Client: How does a binder grip exposed strands where greasy side chains lie among threonines, charges and free backbone groups? That is the problem at this site on the bacterial medium/long-chain acyl-CoA thioesterase YigI.

The target sequence is: MIVSDADYELKVRSSFDKQNLMKTLGAQLVAVGPGTCEIELPFSSSLGQQHGFLHAGATTSIADSAAGYAAYTLTPKGSSVLTTELKINLLSPAQGERFFARAEVLKAGKTLTVVTSKVFAVQKGQEKLCAFLTASIMTVPHAETI

The starting 69-residue minibinder is: SDDDDDDLSAGTIEGRERFYARIVRDFRRILRELKKKFGADDPEEDERIFLEALRLAMSKHGITNYTLH

In silico complex, binder last:
């Protein structure tokens, strides 16, 4: 993947730091690369559903954010990205001490980027794929200098 | 859907790309119009105009909920 913005990591981290939902979840941005993003989420009982697994809402949130930022790494300076569609398949119980959403751009277009995001549960040092997301990410060009 | 998810957009990435490109074209036009009406060389107002132009363009094409990153 070829980046058009040399500051792609800085813009992703700056945006991530402003995401109140990621703060509320306790999520951390742990890796950013050309067309890739990895978000870590420590488990907390406040994020659990009634049987103690990670709630699918939290799973979806970190998967979507990772996908958006993976696409954001490839966009021109000054542009914005947004998710218009996503689908998540919940593949196994989200049981673990922490979770990783690992996103990878499948195809980057001028206005549409298709991204995959995989969520892994970590339990007793073992990773298990618990969810798979696909997302349509739209690129919005920045207004020319005001 | 009885409207056309089965046409170019539903069937190909290229069709979906063209759909989003139409939204971007409308966004640029609306942004220009709002800047003429309300532009003041003020960063806060420019951001507000940007977000409003985006909202109007997206809404015109039936998209009223999305996540900006």
């Amino acid at each position: 993947m070829i980046v058009s913005d040399a500051d792609y990591e800085l813009k992703v981290r700056s945006s991530f730091d402003k995401q109140n939902l990621m703060k509320t979840l306790g999520a951390q941005l742990v890796a950013v690369g050309p067309g890739t993003c990895e978000i870590e989420l420590p488990f907390s009982s406040s994020l659990g559903q009634q049987h103690g697994f990670l709630h699918a809402g939290a799973t979806t949130s970190i998967a979507d954010s990772a996908a958006g930022y993976a696409a954001y790494t490839l966009t021109p300076k000054g542009s914005s990205v947004l998710t218009t569609e996503l689908k998540i398949n919940l593949l196994s119980p989200a049981q673990g001490e922490r979770f990783f959403a690992r996103a990878e751009v499948l195809k980057a277009g001028k206005t549409l980027t298709v991204v995959t995001s995989k969520v892994f549960a970590v339990q007793k040092g073992q990773e298990k794929l618990c969810a798979f997301l696909t997302a349509s990410i739209m690129t919005v060009p920045h207004a020319e200098t005001i | 859907s009885d409207d056309d998810d089965d046409d170019l957009s539903a069937g190909t990435i290229e069709g979906r790309e063209r759909f989003y490109a139409r939204i971007v074209r409308d966004f640029r036009r609306i942004l220009r119009e709002l800047k003429k009406k309300f532009g003041a060389d003020d960063p806060e107002e420019d951001e507000r105009i940007f977000l409003e132009a985006l909202r109007l363009a997206m809404s015109k094409h039936g998209i009223t909920n999305y996540t900006l990153h």

Consultant: It lays two helices across the site and pairs its tail with a target strand. All structures and binding outcomes here come from prediction rather than measurement. Each variant is built on the baseline, meaning the best design so far, and compared with it.

Client: Binder I13, in helix 2, rests against target K107. Before I order I13Y, does it hurt binding?

Consultant: No, it is predicted to help, and it joins the baseline. Tyrosine keeps that contact, reaches target L112 and V114, and hydrogen-bonds to the backbone of G109 and L112. A ring with a polar tip probably suits this mixed surface.

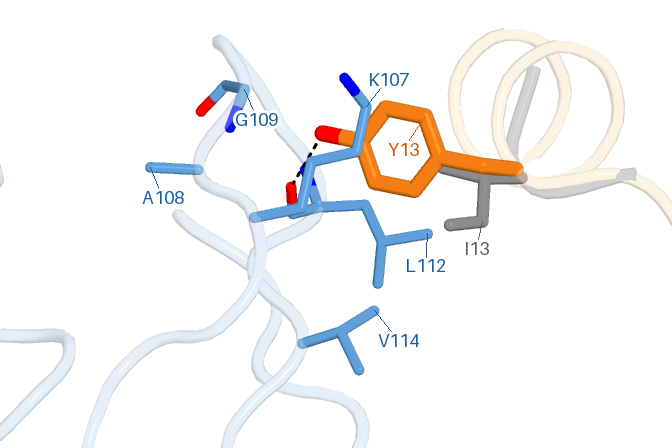
Binder edit I13Y near target K107, G109, L112 and V114, with the old side chain gray, the new one orange and target residues blue. Dashes in these pictures mark polar contacts in a single prediction; the discussion ignores those that don't recur across predictions.

Client: Binder E17, a turn along, hydrogen-bonds with target T111 and touches L112. I claim E17R binds better. Agree or disagree?

Consultant: Disagree; it is predicted to bind worse. Arginine keeps target L112 but loses the T111 bonds, and binder Y13 and R16 each lose a hydrogen bond. A long, positive side chain may fit poorly beside this lysine-bearing loop.

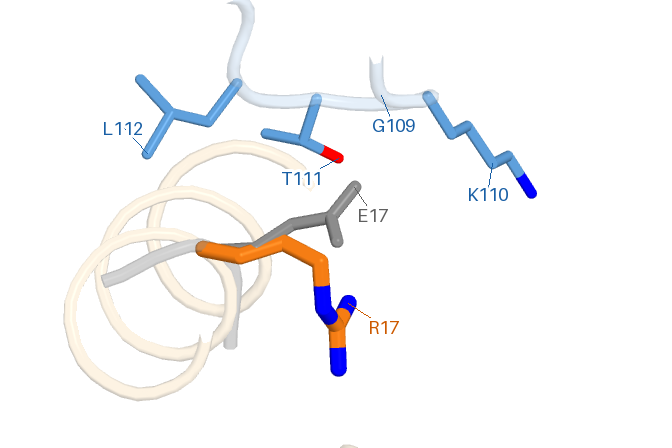
E17R beside target K110, T111 and L112.

Client: Binder I23, in helix 2, contacts target M138. With I23F, does the binder become less sticky?

Consultant: Yes, far less sticky in the prediction. Phenylalanine still meets target M138, but binder M58 no longer does, suggesting that the ring crowds out its neighbor.

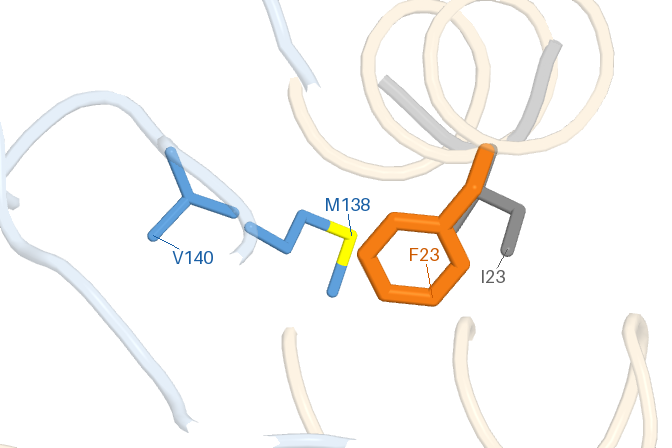
I23F beside target M138 and V140.

Client: Binder T67, in the tail, pairs backbone to backbone with target T83. Following T67A, how does binding compare?

Consultant: It is computed to be worse than the baseline. The pairing survives, though binder H69 loses contact with target Y69. Threonine's branched side chain may help hold the tail extended.

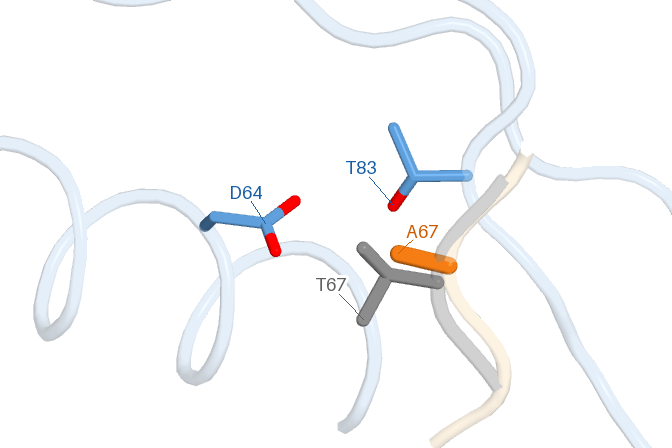
T67A beside target D64 and T83.

Client: Binder M58, in helix 3, lies against target M138. Estimate whether M58R improves, impairs or maintains binding.

Consultant: It is expected to impair it severely. Arginine only grazes target L82, T84 and M138. The likely cost is trading hydrophobic packing for a charge with no partner.

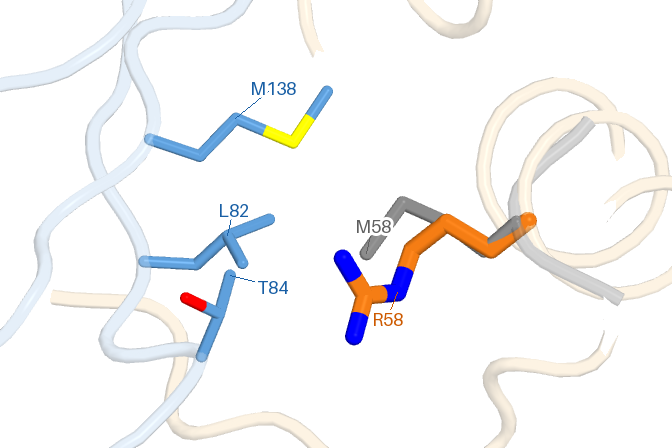
M58R beside target L82, T84 and M138.

Client: Binder K35, in helix 2, hydrogen-bonds to the backbone of target A143. Before K35L goes on the order sheet, does it hurt?

Consultant: No, it is predicted to be essentially neutral, so the baseline keeps lysine. Leucine loses the bond and only brushes target A143, which suggests that bond contributes little.

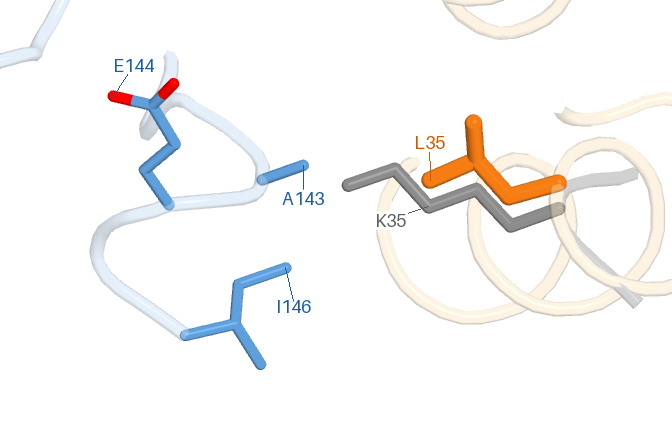
K35L beside target A143, E144 and I146.

Client: Binder L31 in helix 2 touches target A143, and binder L68 in the tail touches target L82. My claim is that L31R with L68M binds better. Agreed?

Consultant: Agreed, as a prediction, and both enter the baseline. R31 hydrogen-bonds to the backbone of target H142 and forms a salt bridge with E144, while M68 only skims the strand around target L82. Binder E47 also gains a bond to target H142. The new polar contacts plausibly help, but neither edit can take the credit alone.

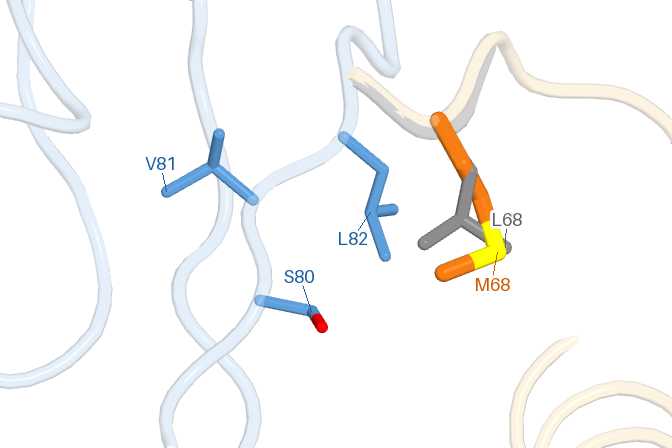
L68M beside target S80, V81 and L82.

Client: Binder E17 now hydrogen-bonds along target K110, T111 and L112. Does E17D make the binder less sticky?

Consultant: No, it is modelled as about equally sticky, and E17 stays. Aspartate makes fewer contacts but still bonds to the backbone of target T111 and L112. Given the arginine result, the acidic group seems more important than its reach.

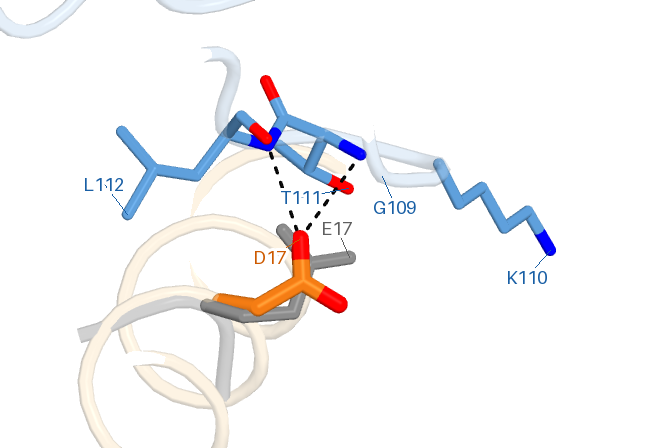
E17D beside target K110, T111 and L112.

Client: Binder Y20, in helix 2, hydrogen-bonds to target T84 and covers L112 and M138. Binder E47, in helix 3, bonds to target H142. How does Y20V with E47Q compare?

Consultant: Predicted binding is worse than the baseline. V20 contacts target T111, L112 and M138 but loses T84, and Q47 has no lasting target contact. Either edit could be responsible.

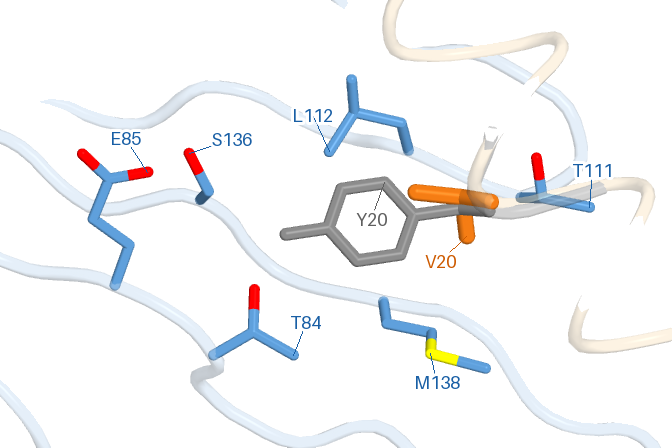
Y20V beside target T84, T111, L112 and M138.

Client: Binder R28, in helix 2, leans on target P141. Would R28W improve, impair or maintain binding?

Consultant: It is expected to maintain it, leaving the baseline unchanged. Tryptophan bonds to the backbone of target P141 and spreads onto A143 and E144, while binder E17 loses some contacts. The gains and losses may cancel.

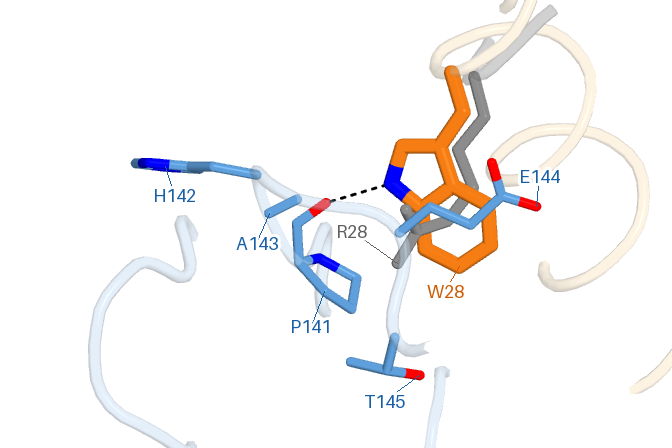
R28W beside target P141, A143 and E144.

Client: Binder Y13 sits against target K107, L112 and V114 and bonds to nearby backbone. Before I order Y13R, does binding suffer?

Consultant: Yes, predicted binding suffers. Arginine retains only the contact with target K107. It apparently cannot replace the ring's packing and hydrogen bonds, and the neighboring positive charge may disfavor it.

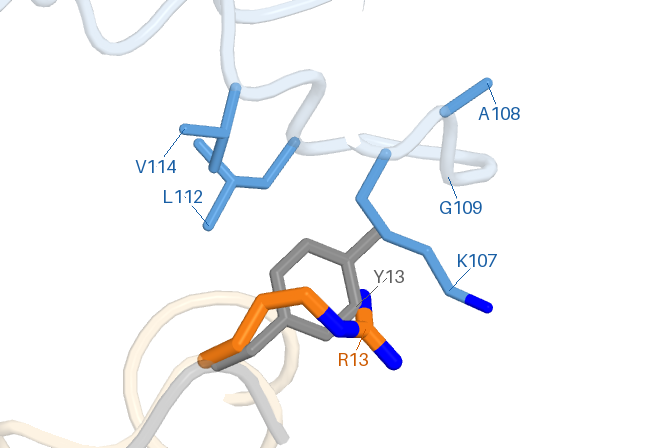
Y13R beside target K107, L112 and V114.

Client: Binder Y20 still contacts target T84, L112 and M138. Suppose I claim Y20L binds better. Do you agree?

Consultant: I disagree; the prediction is about equal, and Y20 stays. Leucine meets target T111, L112 and M138 without the T84 bond, so hydrophobic packing seems sufficient. The earlier paired loss may therefore reflect valine's smaller, differently branched shape, or E47Q.

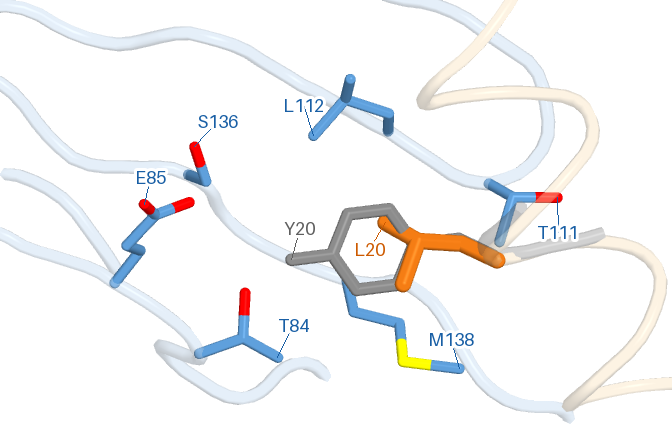
Y20L beside target T84, T111, L112 and M138.

Client: Back to binder R28, on target P141. Is the R28S variant less sticky?

Consultant: No, it is computed to be similarly sticky, and the baseline stands. Serine hardly reaches target P141. With both large and small replacements tolerated, this position probably carries little of the interface.

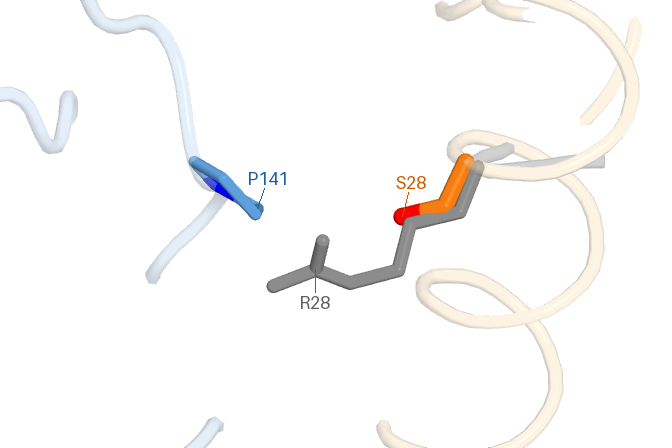
R28S beside target P141.

Client: Binder D46, in helix 3, has no persistent target contact. Following D46T, how does the binder compare?

Consultant: It is predicted to bind better, and becomes the baseline. Threonine only grazes target E144, but binder R28 and R31 gain bonds to the backbone of target I146 and P141, respectively. Removing a negative charge near target E144 may let that end of the target settle closer.

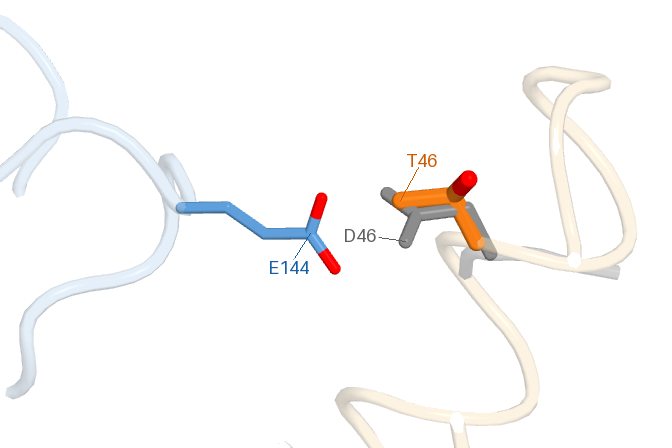
D46T beside target E144.

Client: Binder F50, in helix 3, presses on target V140 and H142. What is your estimate for F50L?

Consultant: It is expected to impair binding greatly. Leucine keeps target H142 but loses V140. Binder F27 and L54 pick up that valine, yet apparently cannot substitute for the broad aromatic ring.

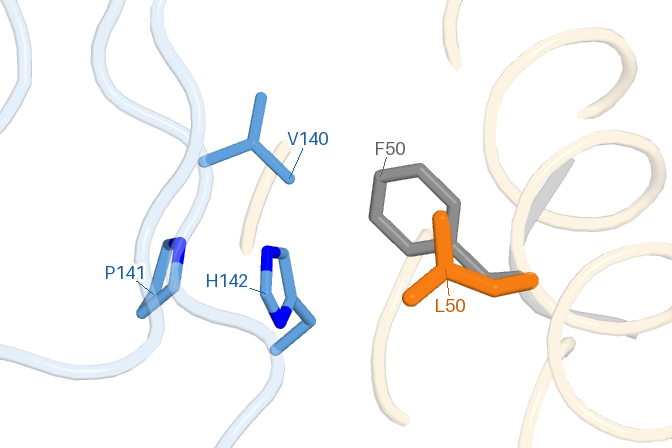
F50L beside target V140, P141 and H142.

Client: Binder Y13 contacts target K107, L112 and V114, while binder R31 bonds to the backbone of target P141 and H142. Before I order Y13K with R31Y, do they hurt?

Consultant: Yes, predicted binding suffers badly. K13 keeps the same packing partners and bonds to the backbone of target A108 and L112. Y31 loses arginine's bonds and rests on target A143. That loss may matter, as may a positive charge beside target K107, but this variant cannot separate them.

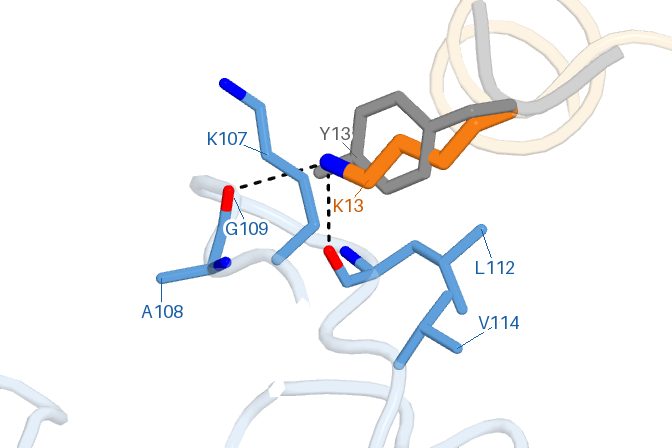
Y13K beside target K107, A108, L112 and V114.

Client: Binder A21, in helix 2, just brushes target T111. I claim A21V is the better binder. Agree or disagree?

Consultant: Disagree; it is modelled as about equal, so alanine remains. Valine also makes only glancing contact with target T111, and the added bulk seems merely to reshuffle nearby contacts.

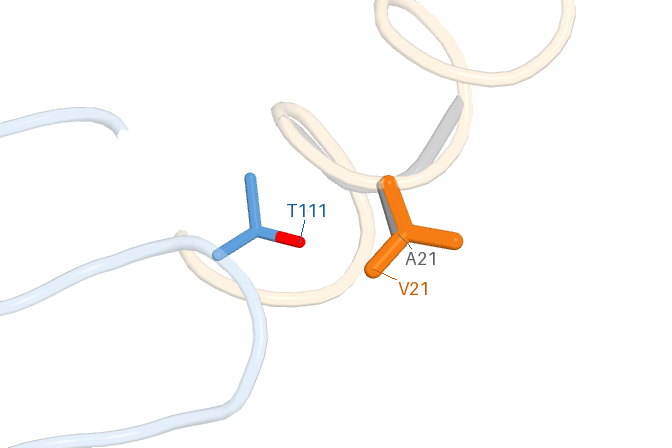
A21V beside target T111.

Client: Binder E47 hydrogen-bonds to target H142. With E47H, does the binder lose stickiness?

Consultant: Yes, it is predicted to be less sticky. Histidine finds no stable target partner, and binder R28 and R31 each lose a bond to the target backbone. Glutamate probably helps organize this region, which would also fit the loss in the variant containing E47Q.

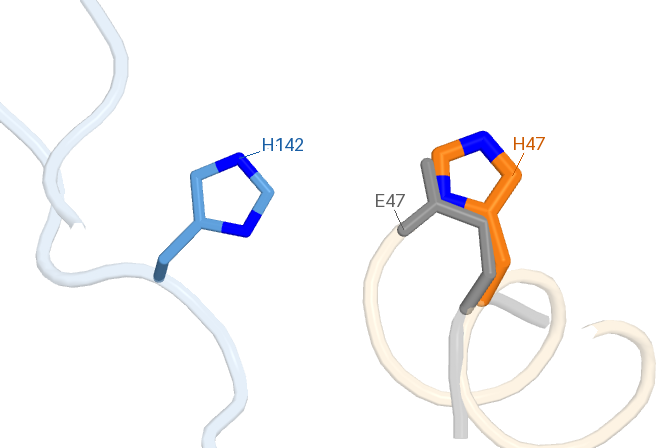
E47H beside target H142.

Client: Which design comes out best overall?

Consultant: The one carrying I13Y, L31R, D46T and L68M. It is predicted to bind far better than the start, with a confidently modelled interface.

Its sequence is: SDDDDDDLSAGTYEGRERFYARIVRDFRRIRRELKKKFGADDPEETERIFLEALRLAMSKHGITNYTMH

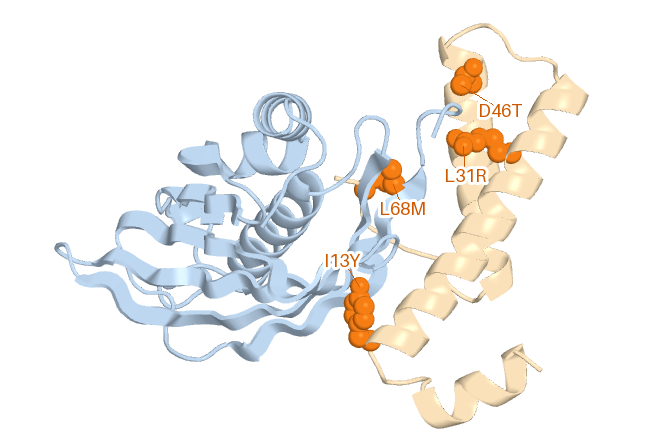
The whole final complex, with the target pale blue, the binder pale orange and side chains that differ from the start as orange spheres.

Client: So what does this target want from a binder?

Consultant: The predictions favor a closely fitted hydrophobic center: binder I23 and M58 on target M138, the ring of binder F50 on target V140 and H142, and tyrosine or leucine at binder position 20.

Around it, they favor polar groups that reach the target's backbone. On one side, that means binder Y13 and an acid at 17, facing the stretch from target G109 to L112. On the other, it means binder E47 beside target H142 and threonine rather than aspartate at binder position 46. Binder R31 fits there too, although its gain is seen only together with M68. In the tail, which pairs with target V81 and T83, threonine is preferred to alanine at binder position 67.

Binder positions 21, 28 and 35 tolerate the edits tried, without predicted benefit. The predictions argue against arginine at binder positions 13, 17 or 58, histidine at 47, a bulky ring at 23, and shrinking the ring at 50 to leucine.